# Reading a designed minibinder against a Panacea domain

The target is an antitoxin SocA-like Panacea domain-containing protein from Sphingomonadaceae, possibly one domain of the full protein. The binder is an 82-residue helical minibinder with a short N-terminal strand.

Target sequence: MALSIMQVAKTIGDLSGWSRSNLEMQKIAYIAEMIYLGRKGAPLIRGNFQAWDNGPVHPELYHWAKMYGSEPISKRAFLHVAPVPAGTDEHDAILSAYKAMKDFSPWEMVDLTHQTDGAWAKHYVPRQRGTVIPRSSIKEEYGIRITEND

Starting binder sequence: DEVLRFRRSGDAAALAAMAALSPEAVVAEYREAEQKRPGESEAEYRRRLPSSPAYRYLTQLFAKKEGKFDDLEDFIEDRLRQ

Folding the sequences together gives this model.
């Protein structure tokens, strides 16, 4: 059963020591969705990511977190949200996404999601907000990104 | 653990070239890149636009202002006023 974006964001917050901005959380959550779709063939997160100018965005999280601007999202905004339990496939996907993304700058995270063979690029329309990124396209991108370089 | 790899962009020279231009010149470059070219398919356009230096430079600046503007066009309008 798919999780709320708020539960996933709470888990990313806990993993990061609440150091991440709205933009960073959006990208980490998106990669978690990608990983889980690839591993399990089912959605991790309820609702859809949309193709915005700065990459994929889950509008529910965006609206919730926009008051923080570029500052780290406060743990206080998530006090009543249950985190995803450790040791689950869901948590493993979120952890893998965090590890994959944690050392990129916010712009580097945006740039990663703008890659021309990726799901965002297939569905992005300039000057048009809210184009849905289908989960099938996100799953296809997983196959591209899951490589052992060498 | 599964290894998921993302390549870092090596586009520093192209972005530095954009930083040397006036805000108006960068936006002019972006407006040209934003136009679909004669004979260009939708798929070709969607691959080309995100790789353009002007688009990438403007989105880099826009990303540093996250939360202040809702979209790239609002950011561009504000930038041109300064």
């Amino acid at each position: 059963m798919a999780l709320s974006i708020m539960q996933v964001a709470k888990t990313i917050g806990d993993l990061s020591g609440w150091s991440r901005s709205n933009l960073e959380m959006q990208k980490i959550a998106y990669i978690a969705e990608m990983i889980y779709l690839g591993r399990k063939g089912a959605p991790l997160i309820r609702g859809n990511f949309q193709a915005w100018d700065n990459g994929p965005v889950h509008p529910e999280l965006y609206h919730w977190a926009k008051m923080y601007g570029s500052e780290p999202i406060s743990k206080r905004a998530f006090l009543h949200v249950a985190p995803v339990p450790a040791g689950t496939d869901e948590h493993d996907a979120i952890l893998s996404a965090y590890k994959a993304m944690k050392d990129f700058s916010p712009w580097e995270m945006v740039d990663l999601t703008h890659q021309t063979d990726g799901a965002w690029a297939k569905h992005y329309v300039p000057r048009q907000r809210g184009t849905v990124i289908p989960r099938s396209s996100i799953k296809e991108e997983y196959g591209i990104r899951i490589t052992e370089n060498d | 653990d599964e290894v998921l790899r993302f390549r870092r962009s090596g586009d520093a020279a192209a972005l530095a070239a954009m930083a040397a231009l006036s805000p108006e010149a960068v936006v002019a470059e972006y407006r040209e890149a934003e136009q679909k070219r004669p004979g260009e398919s939708e798929a070709e356009y969607r691959r080309r636009l995100p790789s353009s230096p002007a688009y990438r430079y403007l989105t880099q600046l826009f990303a540093k202002k996250e939360g202040k503007f809702d979209d790239l066009e609002d950011f561009i309008e504000d930038r041109l006023r300064q």

All the structures here, and all the verdicts on binding, come from computation; nothing has been measured at the bench.

## The site

The target offers three kinds of surface. One is a greasy patch built from its Ile31, Ile35, Ala100, Met101 and Leu112, beside the strand running from Ile146 to Asn149. The second is aromatic, with Trp107, Trp120 and Tyr124. The third is charged: Glu108 and Asp111 are acidic, while Lys66, Arg127 and Arg129 are basic.

The binder lays its N-terminal strand and the following loop by the greasy patch. Its helix 4 crosses near Trp107, and helices 2 and 5 approach Arg127.

Each step alters the incumbent, the best design so far. Swaps are carried forward only when the new design ranks better.

## Arg31Ile

Binder Arg31, on helix 2, sits close to the target's Arg127, a like charge. The swap replaces it with a greasy, uncharged side chain.

The design ranks worse, and the incumbent stays. Ile31 finds no steady target contact. Removing the repulsion might have been expected to help, but a greasy side chain with nothing to cover probably offers little in return.

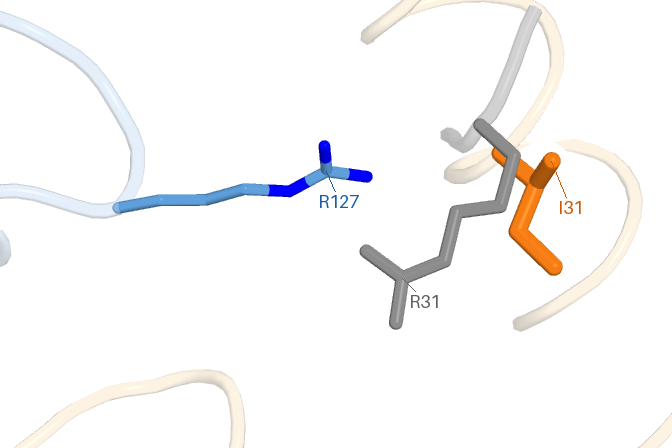
Close-up of Arg31Ile with the target's Arg127; the old side chain is gray, the new one orange and the target residue blue. Each close-up shows one of several predicted models, with close polar atoms joined by dashes; the description keeps to bonds found in a majority of the models.

## Asp1Glu, Glu2Arg, Glu73Leu

On the binder's first strand, Asp1 has no steady contact, while Glu2 hydrogen-bonds to target Tyr142 and rests against Ile146. On helix 5, Glu73 forms a salt bridge with target Arg127. The step lengthens the first acid, reverses the charge of the second and removes that of the third.

The predicted loss is large, and none of the three is kept. The model settles on no reliable pose, so there are no new contacts to read. Losing acids that face basic target residues is a plausible cause, but the swaps can't be separated.

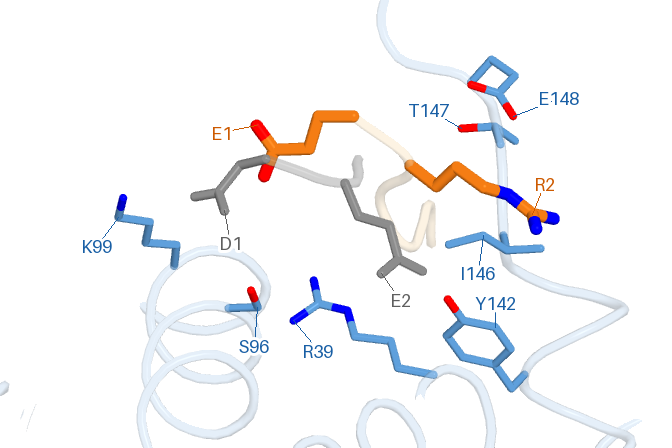
Close-up of Asp1Glu and Glu2Arg, with target residues including Arg39, Tyr142 and Ile146.

## Leu15Asn

Leu15, on the binder's helix 1, leans on the target's Trp107. Asn is similar in size but polar.

This one ranks about level with the incumbent, which stays. Asn15 loses the Trp107 contact, so that contact probably contributes little to the predicted binding.

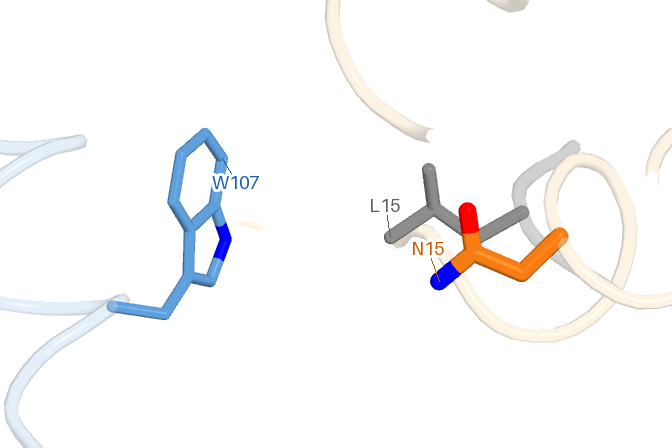
Close-up of Leu15Asn with the target's Trp107.

## Arg31Trp

Back on helix 2, binder Arg31 still sits near target Arg127. This time the replacement is a large aromatic.

The new design ranks lower, and Arg31 remains. Trp31 only grazes Arg127. As with Ile, an uncharged, greasy side chain probably finds too little target surface here to pay its way.

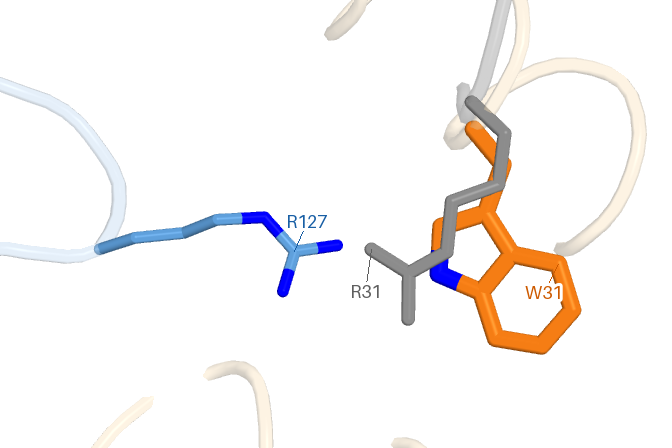
Close-up of Arg31Trp with the target's Arg127.

## Arg46Asp, Ala63Tyr

Arg46, on the binder's helix 3, hydrogen-bonds through its side chain to the backbone of target Lys122 and lies against Lys122 and His123. Ala63, on helix 4, lightly touches target Leu23, Asn54, Trp107 and Val110. One swap reverses a charge; the other puts a bulky ring where a methyl group was.

A large predicted loss follows, and both swaps are dropped. Again there is no dependable pose. Tyr63 may simply be too big for its place, but Arg46Asp could equally be at fault.

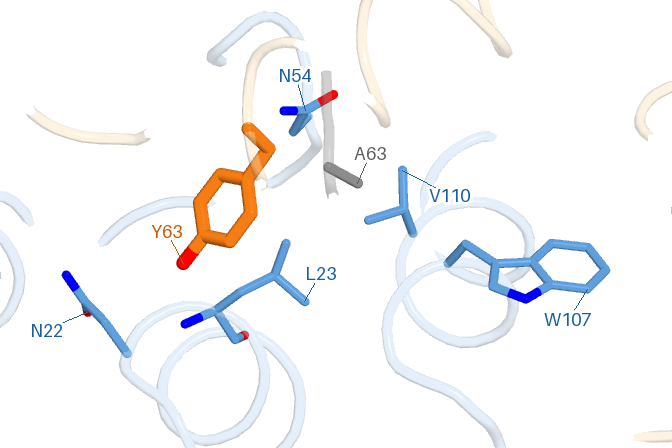
Close-up of Ala63Tyr, with the target's Asn22, Leu23, Asn54, Trp107 and Val110.

## Leu4Gln, Arg8Tyr, Leu72His

Binder Leu4, on the first strand, nestles against target Ile35, Tyr142, Arg145 and Ile146. Arg8, in the next loop, forms a salt bridge with target Glu108, touches Phe104 and bonds to the backbone of Asp103. Leu72, on helix 5, lies against target Asp53 and hydrogen-bonds to it through its own backbone.

The trio ranks worse, so the incumbent is unchanged. Gln4 makes no steady contact, Tyr8 touches Phe104, Trp107, Glu108 and Asp111 without the salt bridge, and His72 keeps its predecessor's contacts. A polar side chain probably suits the greasy patch poorly, though the loss belongs to the group.

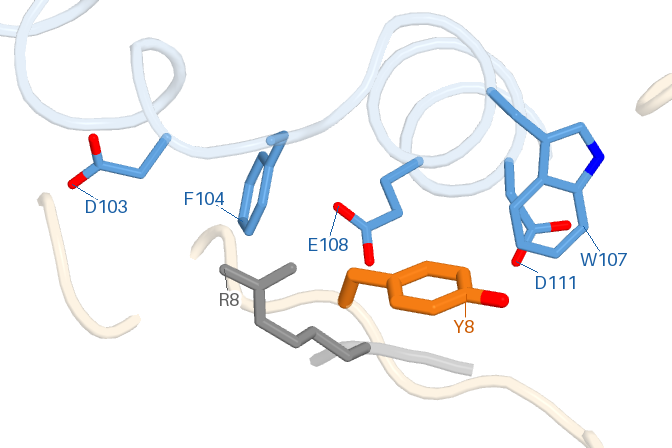
Close-up of Arg8Tyr, with the target's Asp103, Phe104, Trp107, Glu108 and Asp111.

## Phe62Leu

Phe62, on the binder's helix 4, lies against target Asn54. Leu stays greasy but is smaller and loses the ring.

The design ranks better, and Leu62 joins the incumbent. It still touches Asn54, and small shifts appear in the N-terminal loop. The contacts don't explain the gain; a smaller side chain may just fit more easily.

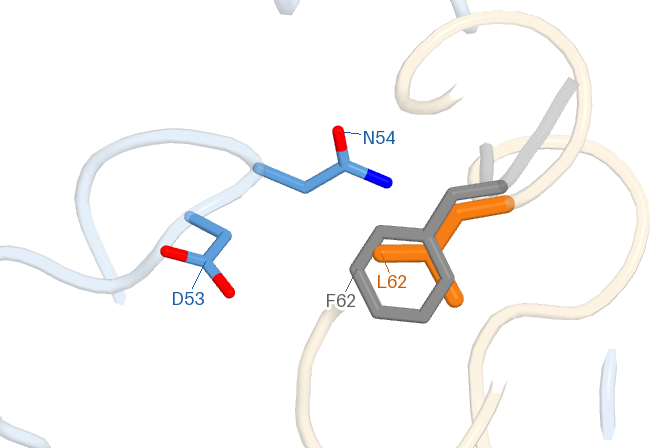
Close-up of Phe62Leu with the target's Asp53 and Asn54.

## Phe6Tyr, Ser9Arg

Both residues sit in the binder's N-terminal loop. In the incumbent, Phe6 packs against target Leu112, Gln115 and Arg145, while Ser9 grazes Asp111. The step adds a hydroxyl at one position and a long, positive side chain at the other.

A predicted gain results, and both swaps are carried forward. Tyr6 now hydrogen-bonds to target Asp111 and rests against Phe104, Glu108 and Leu112; Arg9 brushes Asp111 and His114. Polar and positive groups plausibly suit this acidic edge, but the pair shares the credit.

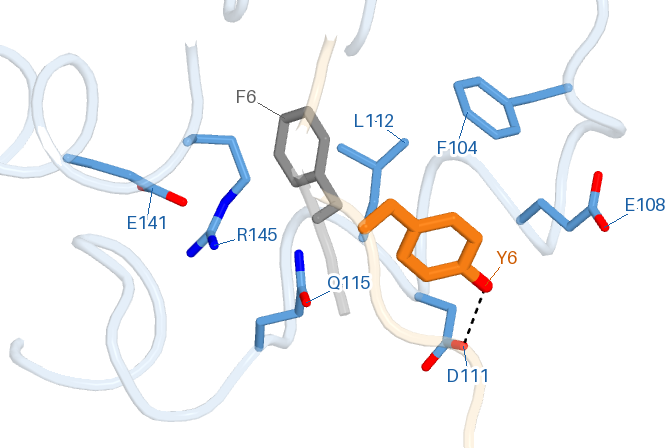
Close-up of Phe6Tyr, with target residues including Phe104, Glu108, Asp111 and Leu112.

## Gln60Lys

Gln60, on the binder's helix 4, lies against target Trp107. Lys is longer and positively charged.

The ranking barely moves, and Gln60 stays. Lys60 keeps the Trp107 contact, which may be why the change matters so little.

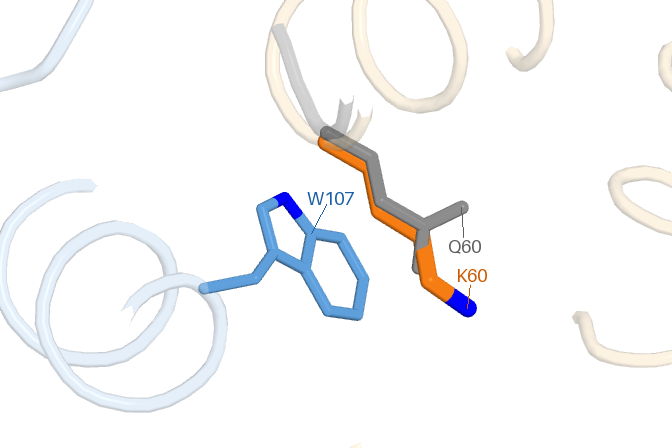
Close-up of Gln60Lys with the target's Trp107.

## Arg5Lys, Tyr6Asn

Binder Arg5 bonds through its backbone to target Gln115 and Arg145, and its side chain lies along Arg145 and Thr147. Tyr6 holds the Asp111 hydrogen bond and its neighboring contacts. Lys keeps the charge at position 5; Asn gives up the ring at position 6.

This ranks far worse, and neither swap survives. Lys5 only skims target Asn149, and Asn6 has no steady contact. Losing the aromatic ring is a likely contributor, but Arg5Lys can't be cleared.

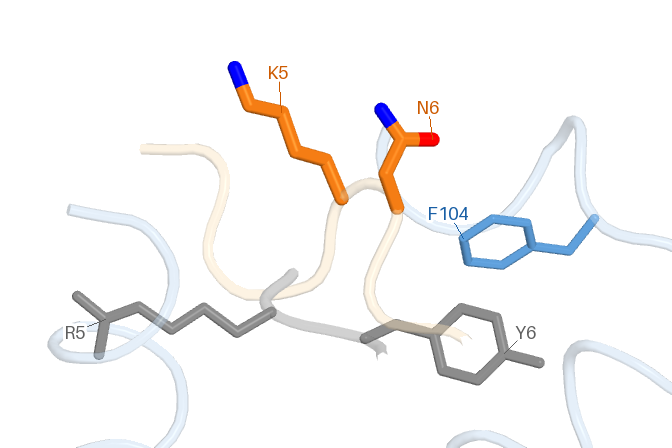
Close-up of Arg5Lys and Tyr6Asn with the target's Phe104, the old binder laid onto the new pose.

## Tyr6Phe

This step changes one thing: binder Tyr6, bonded to target Asp111, loses its hydroxyl while keeping its ring.

The result ranks worse, so Tyr6 stays. Phe6 turns to target Ile31, Met101, Phe104, Leu112 and Arg145, and the Asp111 bond is gone. Greasy contact seems not to make up for that lost polar partner.

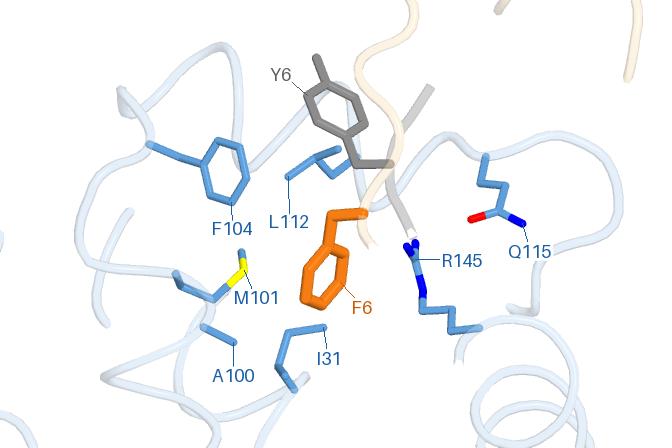
Close-up of Tyr6Phe, with target residues including Ile31, Met101, Phe104, Leu112 and Arg145.

## Asp1Gly, Thr59Ile, Glu66Gln

Binder Asp1 pairs backbone to backbone with target Asn149. Thr59, on helix 4, brushes Asp53, Asn54 and Trp107. Glu66, in the loop after that helix, touches Leu23. Two swaps remove a negative charge, and the third trades a polar side chain for a greasy one.

The design ranks higher, and all three enter the incumbent. Gly1 keeps its pairing and adds a backbone bond to target Asp150; Ile59 settles against Asp53, Trp107 and His114; Gln66 hydrogen-bonds to Ser21 and Glu24. A neutral amide should sit more comfortably than an acid beside Glu24, but no single swap can claim the gain.

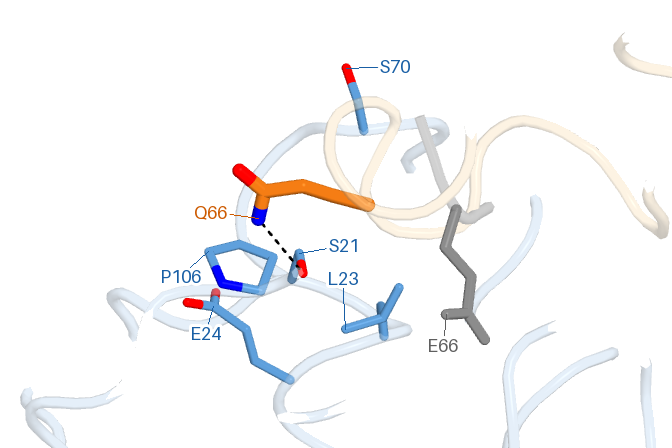
Close-up of Glu66Gln with the target's Ser21, Leu23, Glu24, Ser70 and Pro106, the old binder laid onto the new pose.

## Tyr6Thr, Lys65Gln, Asp70Tyr

Tyr6 again gives up its ring. Lys65, on the binder's helix 4, grazes target Ser70. Asp70, in the following loop, forms salt bridges with target Lys66 and Arg129 and hydrogen-bonds to Tyr62.

The combination ranks worse and is set aside. Thr6 reaches only target Leu112 and Gln115, Gln65 still grazes Ser70, and Tyr70 bonds to Asn22 instead. Losing Asp70's charge pairing probably hurts, though Tyr6Thr may share the blame.

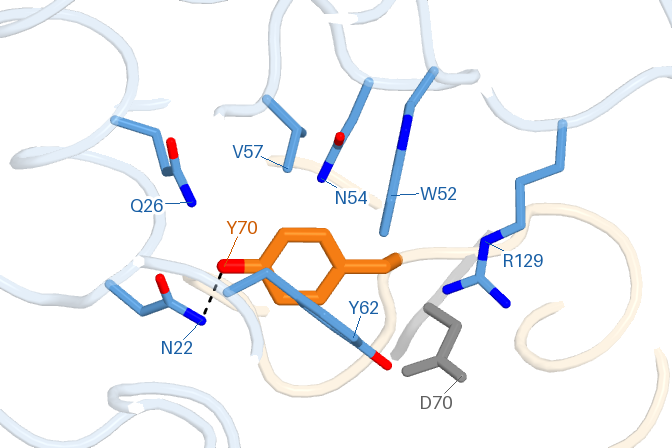
Close-up of Asp70Tyr, with target residues including Asn22, Trp52, Tyr62 and Arg129.

## Leu4Phe

In the incumbent, binder Leu4 is tucked among target Ile31, Ala100, Met101, Leu112 and Ile146. Phe is also greasy, but bulkier.

On its own, this swap brings a large predicted loss, and Leu4 stays. Phe4 still has ample contact, including Ile31, Met34, Ile35 and Ala100, but the neighboring Glu2 loses its salt bridge with target Arg39 and its bond to Tyr142. The likeliest reason is size: the ring seems too large to fit without disturbing its surroundings.

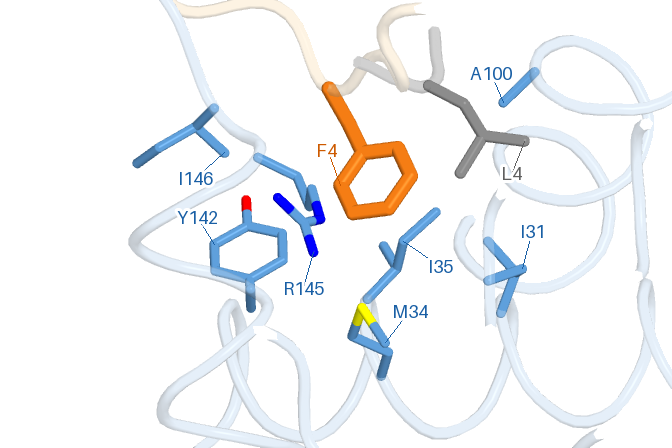
Close-up of Leu4Phe, with target residues including Ile31, Met34, Ile35 and Ala100, the old binder laid onto the new pose.

## Tyr6Phe, Arg7Ile

Tyr6 loses its hydroxyl once more, now alongside a change at binder Arg7, whose listed contact is a backbone hydrogen bond to target Gln115.

The pair ranks lower, and the incumbent holds. Ile7 keeps the backbone bond, while Phe6 touches Leu112, Gln115 and Arg145 without the Asp111 bond. That loss is the likelier cause, since Tyr6Phe alone also ranked worse on an earlier incumbent.

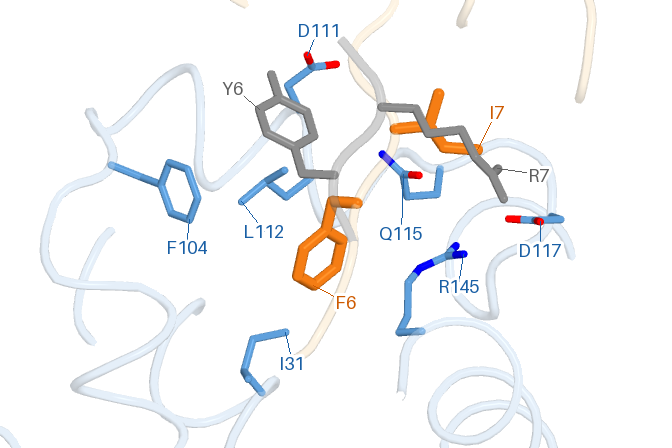
Close-up of Tyr6Phe and Arg7Ile, with target residues including Asp111, Leu112, Gln115 and Arg145.

## Arg7Phe, Arg56Ile, Gln66Asn

Arg7 offers its backbone bond to target Gln115. Arg56, on the binder's helix 4, forms a salt bridge with target Asp111 and lies against Trp107. Gln66 bonds to Ser21 and Glu24. Two positive charges go, and the amide at 66 moves onto a shorter side chain.

The trio ranks worse, and none is adopted. Phe7 keeps the backbone bond, Ile56 has no steady contact, and Asn66 holds Ser21 but not Glu24. The missing Arg56 salt bridge is a reasonable suspect, not a proven one.

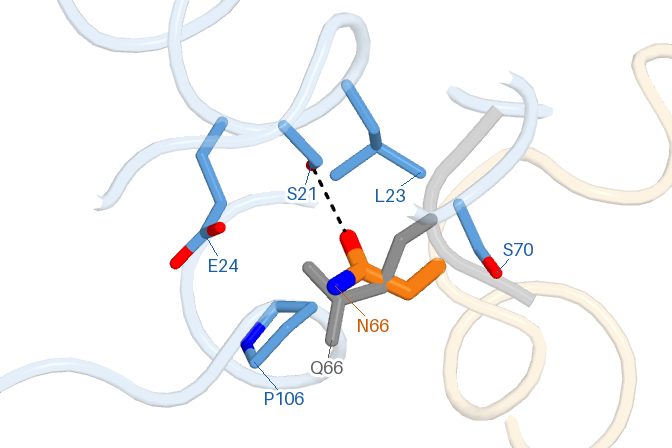
Close-up of Gln66Asn with the target's Ser21, Leu23, Glu24, Ser70 and Pro106.

## Leu4Trp, Leu49Ile, Pro50Phe

Leu4 sits in the greasy patch as before. On the binder's helix 3, Leu49 touches target Pro126, and Pro50 lies against Trp120 and Tyr124. All three replacements are greasy, two of them much bulkier.

The outcome is far worse, and the incumbent stands. Trp4 touches Ile31, Met34, Ala100, Leu112, Arg145 and Ile146; Ile49 only skims Pro126; Phe50 adds Thr116 and Ala121 to its predecessor's partners. Bulk at position 4 is again a likely problem, though the helix 3 swaps may add to it.

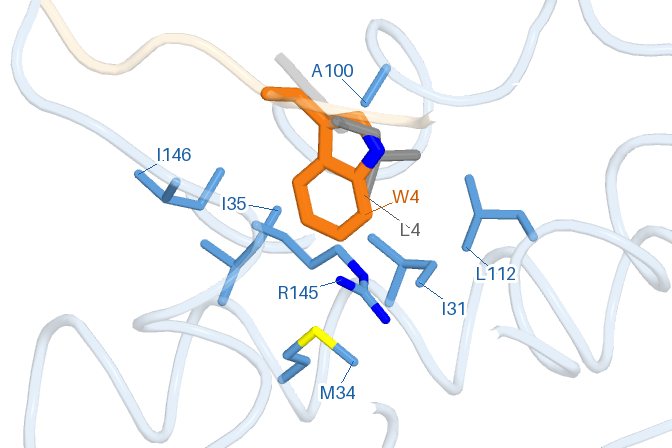
Close-up of Leu4Trp, with target residues including Ile31, Met34, Ala100, Leu112 and Ile146.

## The final design

The best design is the incumbent that carries Asp1Gly, Phe6Tyr, Ser9Arg, Thr59Ile, Phe62Leu and Glu66Gln. It ranks far better than the starting design, a large predicted gain.

Final binder sequence: GEVLRYRRRGDAAALAAMAALSPEAVVAEYREAEQKRPGESEAEYRRRLPSSPAYRYLIQLLAKKQGKFDDLEDFIEDRLRQ

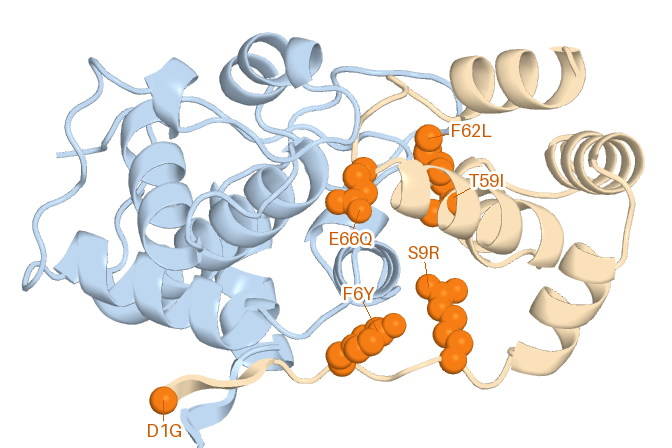
The whole final complex, with the target pale blue, the binder pale orange and the side chains that differ from the start shown as orange spheres.

## What this target wants from a binder

The predictions favor a mid-sized greasy side chain at binder position 4, against the target's Ile31, Ala100, Met101 and Leu112. Leu holds that place; Phe alone ranks far worse, and designs containing Gln or Trp there also lose ground.

Position 6 favors an aromatic ring with a hydroxyl. Tyr reaches target Asp111, Phe alone ranks lower, and designs with Asn or Thr fare poorly too.

Charge should answer charge. In the final model, binder Glu34 and Glu73 face target Arg127, Asp70 faces Lys66 and Arg129, Arg8 faces Glu108, and Arg56 faces Asp111. Replacing Glu73, Asp70, Arg8 or Arg56 always came within a losing group, so the case for each is suggestive; Glu34 was never varied. Arg31 is a caution: despite its like-charged neighbor, both greasy replacements rank worse.

On helix 4, Leu62 is favored over Phe. Ile59 and Gln66 come from a winning group, so their separate worth is unknown. Positions 15 and 60 look forgiving, at least to Asn and Lys respectively.

What the predictions advise against is extra bulk at position 4, greasy side chains at position 31, and giving up Tyr6's hydroxyl. More contact isn't enough by itself: Phe4 touches plenty of the target and still ranks far worse.